The target was the vacuolar H+-transporting two-sector ATPase F subunit.

Target sequence: MRAVAVGGRAFVYAFRLAGIGGLVAESAREALREVYRLVEEQNIGVILVSDEYGSEFVEKIRQLSASTSRPVIYLLPRPGSRPERVEYRAILRRVLGI

Starting minibinder: MSRFVREAERLADEAEEILERFREDGDREAFRERMRELRREFRRFRRRLERHGVSIEAYAIFAFRFASAAGRALEAEEEQ

The two are predicted to dock like this:
């Protein structure tokens, strides 16, 4: 199982530093198309999606995540937005129980 | 698991320190060298996670913390 990032250039390049492959999408429509395609792939266990495309996009991703058991879809802030440490700790508690 | 969380935090803090140093001295060569070393450290950390059977979900979250800090550092270096 792999993790794949979908987001703008900064988001994807940041994840590439950590060894996670990604797909740069320049619009909400592009990002949705890529996410929908990735959900169908058998070897992908996690999709990391940037929240940079707006509230309508975010809502669509949340709906998809709620209806999908595999892959797990994480909706994450882009670099330089809100305090990522708060989001990170919230996610850790949810995923790892810590 | 808590030691893995602490290591992920340490790596992210190091990325922030590299950025702060670059903001002070503007030394692009030193910045790039330290970032390369940091990426090697993260790769070693990743291998440890794999050996200990850490889930892909947990790995992705540790990577998020590192990527956020390292990405901010690279973005700031490009702007200067």
């Amino acid at each position: 199982m792999r993790a794949v990032a979908v987001g703008g250039r900064a988001f994807v390049y940041a994840f590439r530093l950590a060894g996670i492959g990604g797909l740069v999408a320049e619009s909400a429509r592009e990002a949705l198309r890529e996410v929908y395609r990735l959900v169908e792939e058998q070897n992908i266990g996690v999709i990391l999606v940037s929240d940079e495309y707006g509230s309508e996009f975010v809502e669509k991703i949340r709906q998809l995540s709620a209806s999908t058991s595999r892959p797990v879809i994480y909706l994450l802030p882009r670099p330089g937005s809100r305090p990522e440490r708060v989001e990170y700790r919230a996610i850790l508690r949810r995923v790892l129980g810590i | 698991m808590s030691r893995f969380v602490r290591e992920a935090e340490r790596l992210a803090d190091e990325a922030e320190e590299i950025l702060e140093r670059f903001r002070e001295d503007g030394d692009r060569e030193a910045f790039r060298e330290r970032m390369r070393e940091l990426r090697r450290e993260f790769r070693r950390f990743r291998r440890r996670l794999e050996r200990h059977g850490v889930s892909i979900e947990a790995y992705a979250i540790f990577a998020f913390r590192f990527a956020s800090a390292a990405g901010r550092a690279l973005e700031a270096e490009e702007e200067q």

All structures here were computer models, and every effect on binding was predicted from them rather than measured.

Taken as a pair, the binder mutations E9Q and E57I were predicted to disfavor binding. On helix 3, Glu57 had rested against target Val72, whereas Ile57 met target Tyr74 and Val95. On helix 1, Gln9 only grazed the target, and binder Glu16 lost its salt bridge to target Arg85. A looser helix 1 may have outweighed the new hydrophobic packing. The starting design remained the baseline.

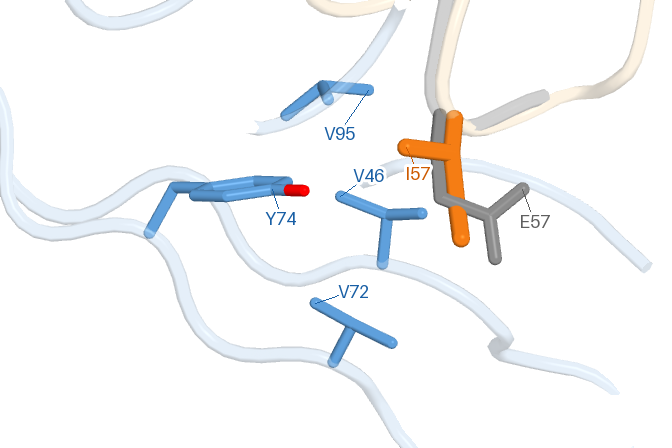
E57I beside target Val46, Val72, Tyr74 and Val95, with the old side chain in gray, the new one in orange and target residues in blue. Dashes in these pictures mark polar contacts in a single prediction; the text follows the consensus of the predictions, so the two can differ.

With V5I and A8V on helix 1, the binder was expected to hold the target more tightly. Val8 settled against target Tyr88, which alanine had hardly reached, while position 5 shifted from target Leu92 and Ile98 to Arg89. A little extra hydrophobic bulk plausibly helped this helix reach across the gap. Both mutations entered the baseline.

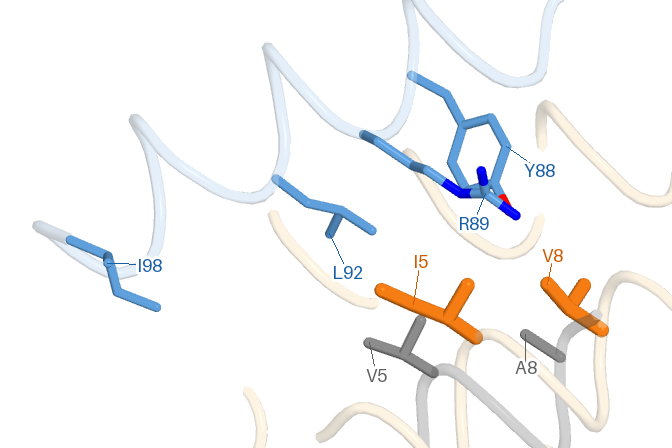
V5I and A8V with target Tyr88, Arg89, Leu92 and Ile98.

L74Y and E75L, near the end of helix 3, appeared beneficial to predicted binding. Binder Tyr74 lay against target Leu17 as leucine had, and position 75 still only skimmed target Ala10 and Pro79, so the local contacts explained little. Farther away, binder Ile5 gained target Leu92 and binder Phe64 regained target Tyr88, perhaps reflecting a better overall fit. Both mutations were kept.

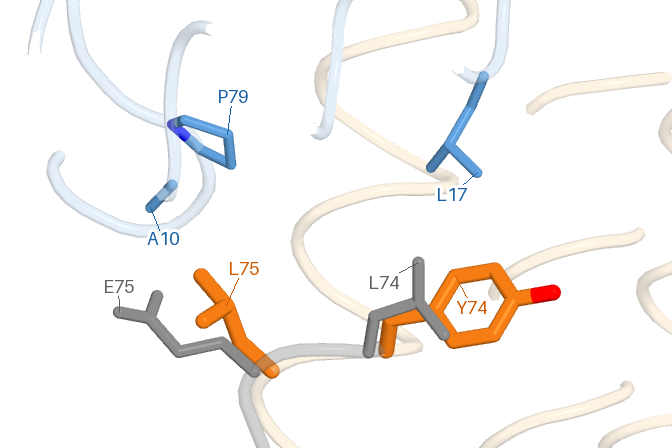
L74Y and E75L with target Ala10, Leu17 and Pro79.

Together, F42Y and A58L appeared to favor binding in the model. On helix 3, Ala58 had scarcely reached target Val95 and Leu96, but leucine packed against both, a natural match for these greasy side chains. On helix 2, Tyr42 kept phenylalanine's contact with target Ala18, whose backbone now hydrogen-bonded to binder Arg46 instead of Tyr59. Either mutation could have supplied the gain, and both joined the baseline.

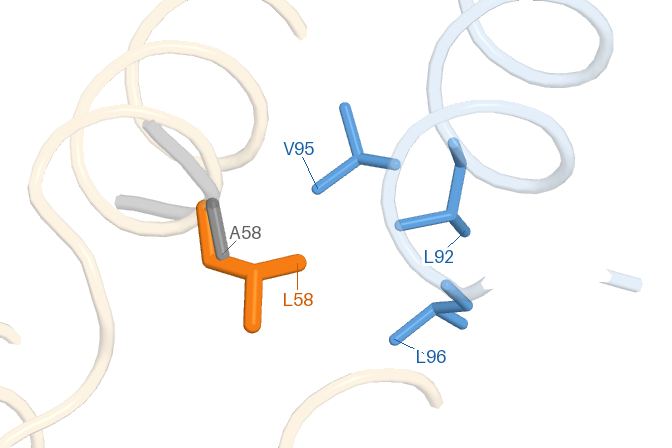
A58L with target Leu92, Val95 and Leu96.

The variant carrying F66M and A70K on helix 3 was predicted to bind far more loosely and was dropped. In the baseline, Phe66 sat against target Ala18 and Ala70 lay at the edge of target Leu17. The variant could not be placed reliably on the target, leaving no new contacts to interpret. Losing an aromatic ring or bringing a long, charged lysine to this nonpolar patch might each have been disruptive.

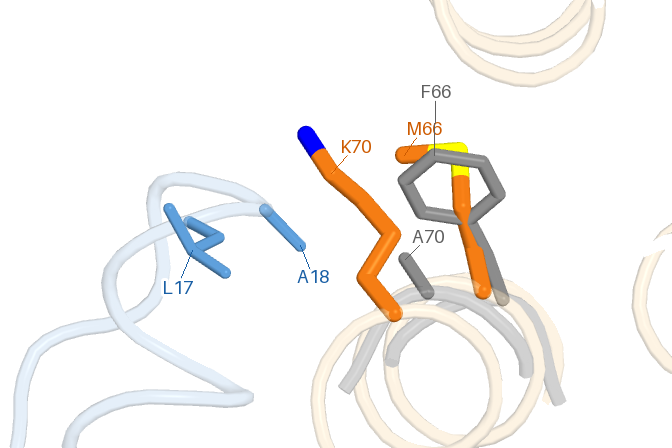
F66M and A70K with target Leu17 and Ala18.

E17R and E78A appeared inconsequential for computed binding. Neither binder position, on helices 1 and 3 respectively, made a lasting contact with the target before or after mutation. That probably explained why a sizable change in charge mattered so little. The baseline stayed as it was.

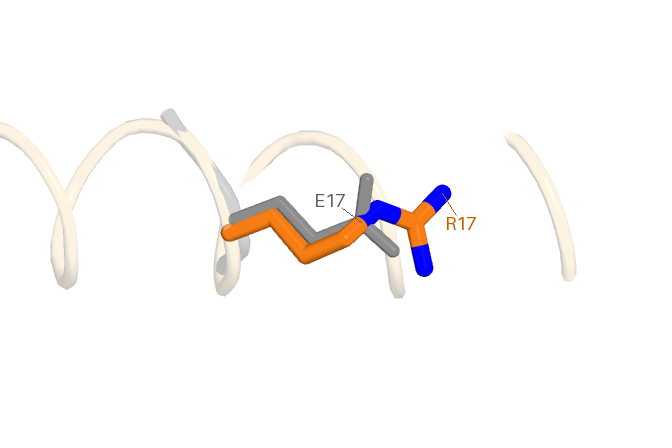
E17R on the binder, with no target residue close enough to be drawn.

In combination, S68T and A70F on helix 3 were predicted to disfavor binding strongly. Thr68 preserved serine's contact with target Glu84. Phe70 pressed against target Leu17, which alanine had only brushed, but binder Tyr74 lost its hold on that same leucine. The two rings may have competed for one surface, a reminder that a new contact can come at the cost of an old one. Neither mutation was retained.

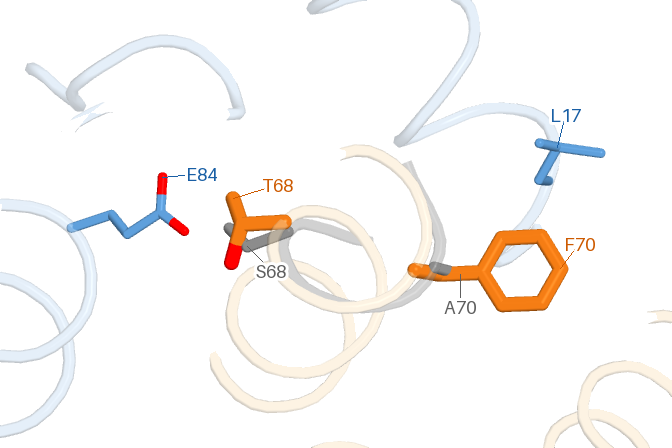
S68T and A70F with target Leu17 and Glu84.

As for A70R and R72Y, also on helix 3, the modelled binder held the target much more loosely. Arg70 found no stable partner. Arg72 had touched target Gly80 and formed a salt bridge with Glu84, and the neutral tyrosine traded these for target Pro79. The lost charge pair may have contributed, as may the awkwardness of a bulky, charged residue near target Leu17. The variant was set aside.

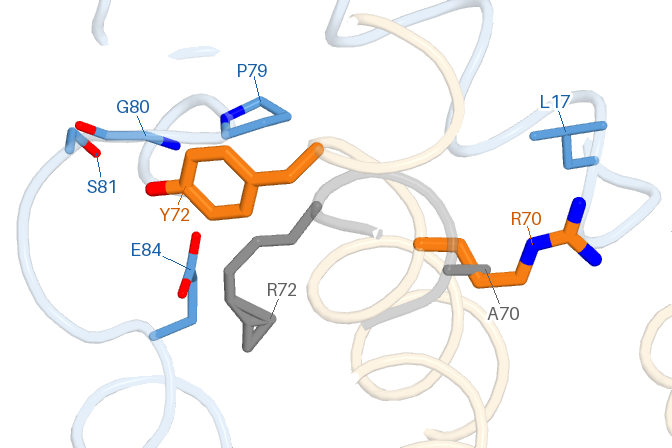
A70R and R72Y with target Leu17, Pro79, Gly80, Ser81 and Glu84.

Y42L and F66D appeared highly detrimental to predicted binding and were discarded. Both original rings, one from helix 2 and one from helix 3, had leaned on target Ala18, and without them no trustworthy bound arrangement emerged. Aspartate is costly to bury against a nonpolar surface, which made it a reasonable suspect, although its effect could not be separated from the loss of Tyr42.

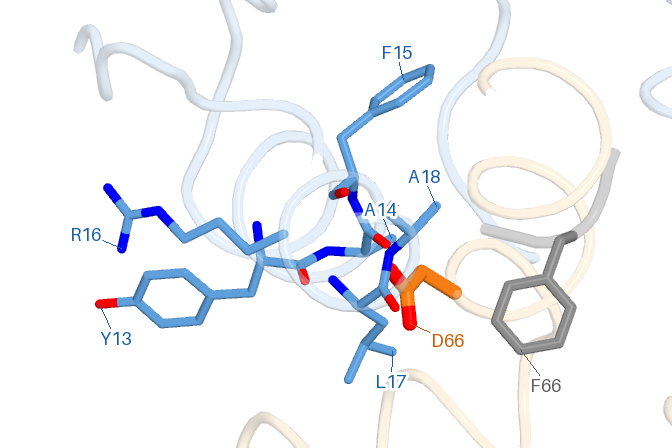
F66D, with the variant laid onto the baseline's pose, beside target Tyr13, Ala14, Phe15, Arg16, Leu17 and Ala18.

Taken together, E9Q and A70F appeared to disfavor binding heavily in the model. Gln9 gave up glutamate's faint contacts with target Tyr88 and Arg89. Once again, Phe70 engaged target Leu17 while binder Tyr74 let go of it. Seeing the same exchange with a different companion mutation strengthened the inference that position 70 had little room to spare. The baseline was unchanged.

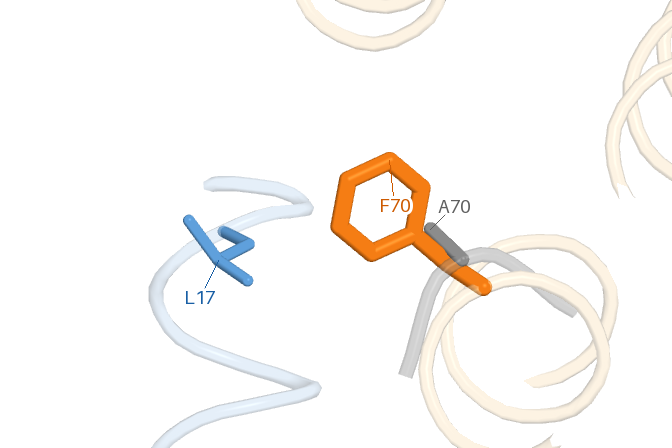
A70F beside target Leu17.

With I56V and Y59L near the start of helix 3, the binder was expected to bind much like the baseline. Valine kept isoleucine's contacts with target Met1, Arg2, Ala3 and Val46, missing only Gly45. Leu59 did not maintain tyrosine's packing against target Ile20. A shorter branched side chain seemed adequate at 56, and the ring at 59 seemed dispensable, but the pair was not adopted.

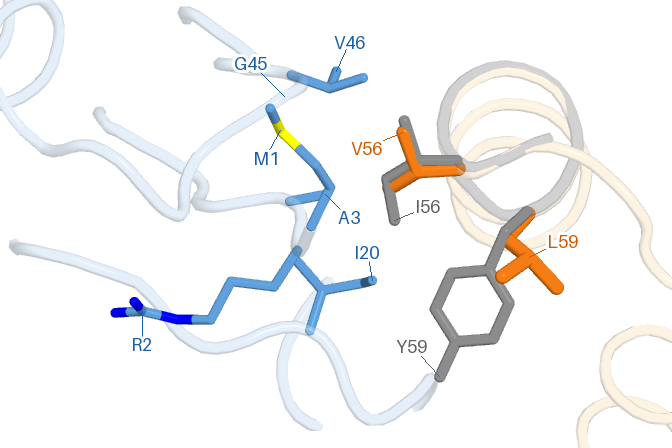
I56V and Y59L with target Met1, Arg2, Ala3, Ile20, Gly45 and Val46.

I56R and L75F, at opposite ends of helix 3, appeared very harmful to computed binding. Arg56 still reached target Met1, Gly45 and Val46 but lost Arg2 and Ala3 on the target's first strand. Phe75 packed against target Ala10 and Tyr13, where leucine had made little contact. Any benefit there was probably overwhelmed by placing a positive charge in a largely nonpolar site beside target Arg2. Neither mutation went forward.

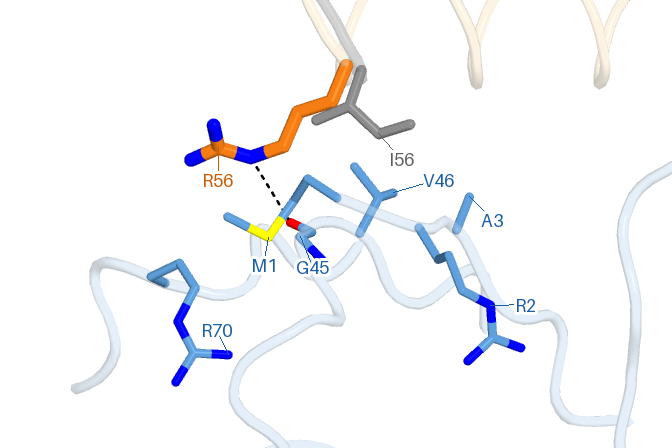
I56R with target Met1, Arg2, Ala3, Gly45, Val46 and Arg70.

As a pair, R65Q and R72H on helix 3 were predicted to be binding-neutral. Gln65 kept arginine's packing against target Arg85 and Tyr88 while removing a positive charge from beside Arg85. His72 stayed on target Gly80 but lacked the salt bridge to Glu84. Relief of a repulsion may have offset loss of an attraction, or both may have mattered little. The baseline kept its arginines.

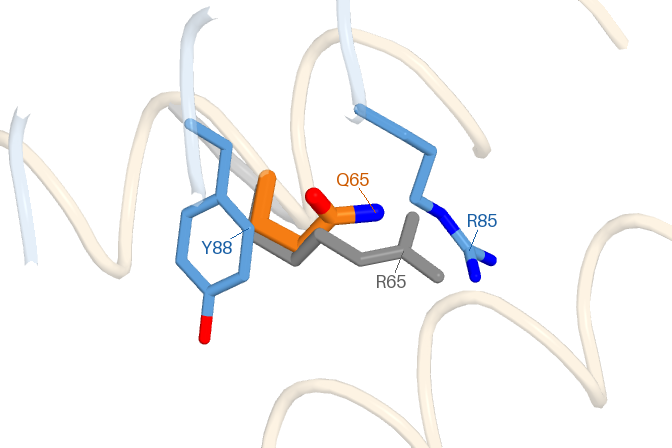
R65Q with target Arg85 and Tyr88.

The variant with R39I and Y59R was modelled as binding about as tightly as the baseline, which it did not replace. On helix 2, Ile39 lay against target Leu17 just as arginine had, suggesting that this contact relied on hydrocarbon more than charge. Arg59 lost tyrosine's contact with target Ile20, again with no evident net cost. New hydrogen bonds from binder Arg43 and Arg46 to the target backbone may have offered some compensation.

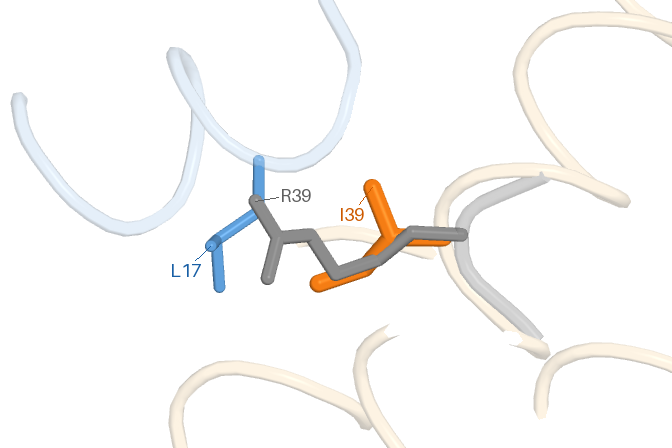
R39I beside target Leu17.

I61F and R65L, in the middle of helix 3, appeared severely detrimental to predicted binding. Ile61 had nestled among target Tyr74, Tyr88, Ile91 and Leu92, and phenylalanine no longer touched that Tyr74. Leu65 kept target Tyr88 but lost Arg85, while binder Ser68 and Arg72 both parted from target Glu84. A broad, rigid ring may have fitted the pocket poorly and shifted the helix. The pair was rejected.

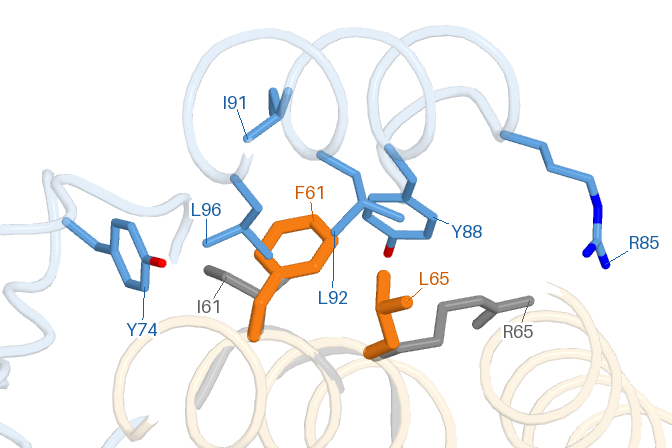
I61F and R65L with target Tyr74, Arg85, Tyr88, Ile91, Leu92 and Leu96.

Combined, V8F and E9Q on helix 1 were predicted to weigh heavily against binding. Both old side chains had lightly touched target Tyr88, and neither replacement held a consistent contact. Binder Ile5 also lost target Leu92, and binder Ile61 lost target Tyr88. The large ring possibly disturbed how helices 1 and 3 sat together against the target. These mutations were left behind.

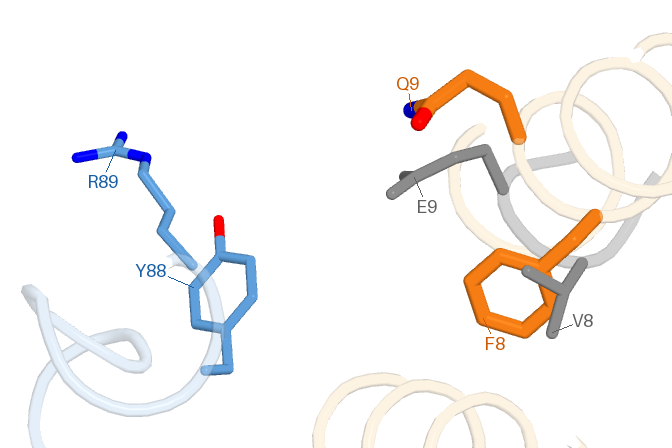
V8F and E9Q with target Tyr88 and Arg89.

With E9W and A60L, the binder was expected to bind far more loosely, so the baseline stood. Trp9 made fuller contact with target Tyr88 than glutamate had. On helix 3, Ala60 had fitted against target Val46 and Leu48, whereas leucine met Ala3 and Val46, and nearby binder Ile56 lost target Met1 and Arg2. Leucine may have propped the helix away from the target's strands, though tryptophan could also have been responsible.

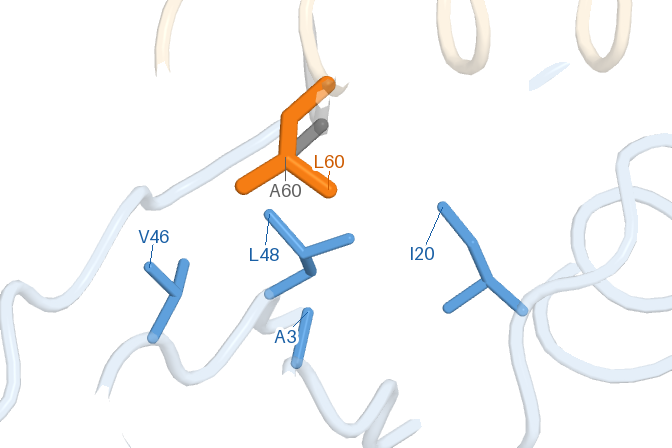
A60L with target Ala3, Ile20, Val46 and Leu48.

The best design overall carried V5I, A8V, F42Y, A58L, L74Y and E75L. It was predicted to bind far better than the starting design, with a confidently modelled interface.

Final sequence: MSRFIREVERLADEAEEILERFREDGDREAFRERMRELRREYRRFRRRLERHGVSIELYAIFAFRFASAAGRAYLAEEEQ

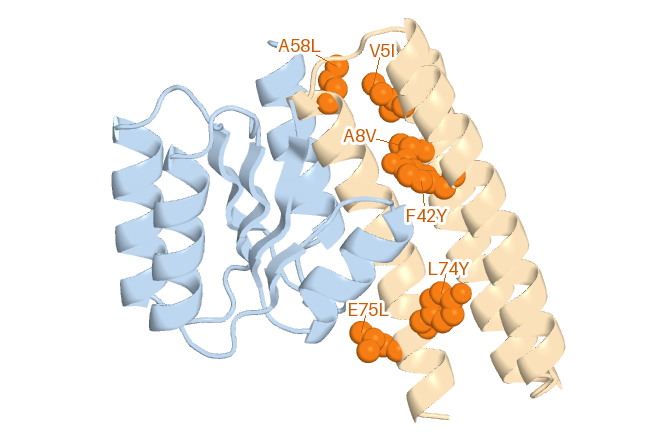
The whole final complex, with the target in pale blue, the binder in pale orange and side chains that differ from the start as orange spheres.

The predictions favored a binder that laid a closely fitted, mostly hydrophobic helix 3 along this target. Binder Ile61 and Phe64 sat at the center, the first among target Tyr74, Tyr88, Ile91 and Leu92, the second against target Phe15, Leu76, Pro77 and Tyr88. Around them, the preferred binder had isoleucine or valine at 56 and a small alanine at 60 facing the target's strands, plus leucine at 58 reaching target Val95 and Leu96. Aromatic rings at binder positions 42, 66 and 74 covered target Leu17 and Ala18, and medium-sized hydrophobic residues at 5 and 8 added support from helix 1. Binder positions 39, 59, 65 and 72 tolerated some variety, as did the noncontacting 17 and 78.

Because mutations always came in pairs, each single-position preference remained an inference. Still, the predictions argued against charge at binder positions 56 and 66, a ring at 8 or 61, and extra bulk at 60. Every variant that replaced Glu9 fared worse, for reasons its faint contacts left unclear, and every variant that enlarged Ala70 fared far worse. The favored designs added modest bulk at the edges of the interface while leaving its small, closely fitted residues small.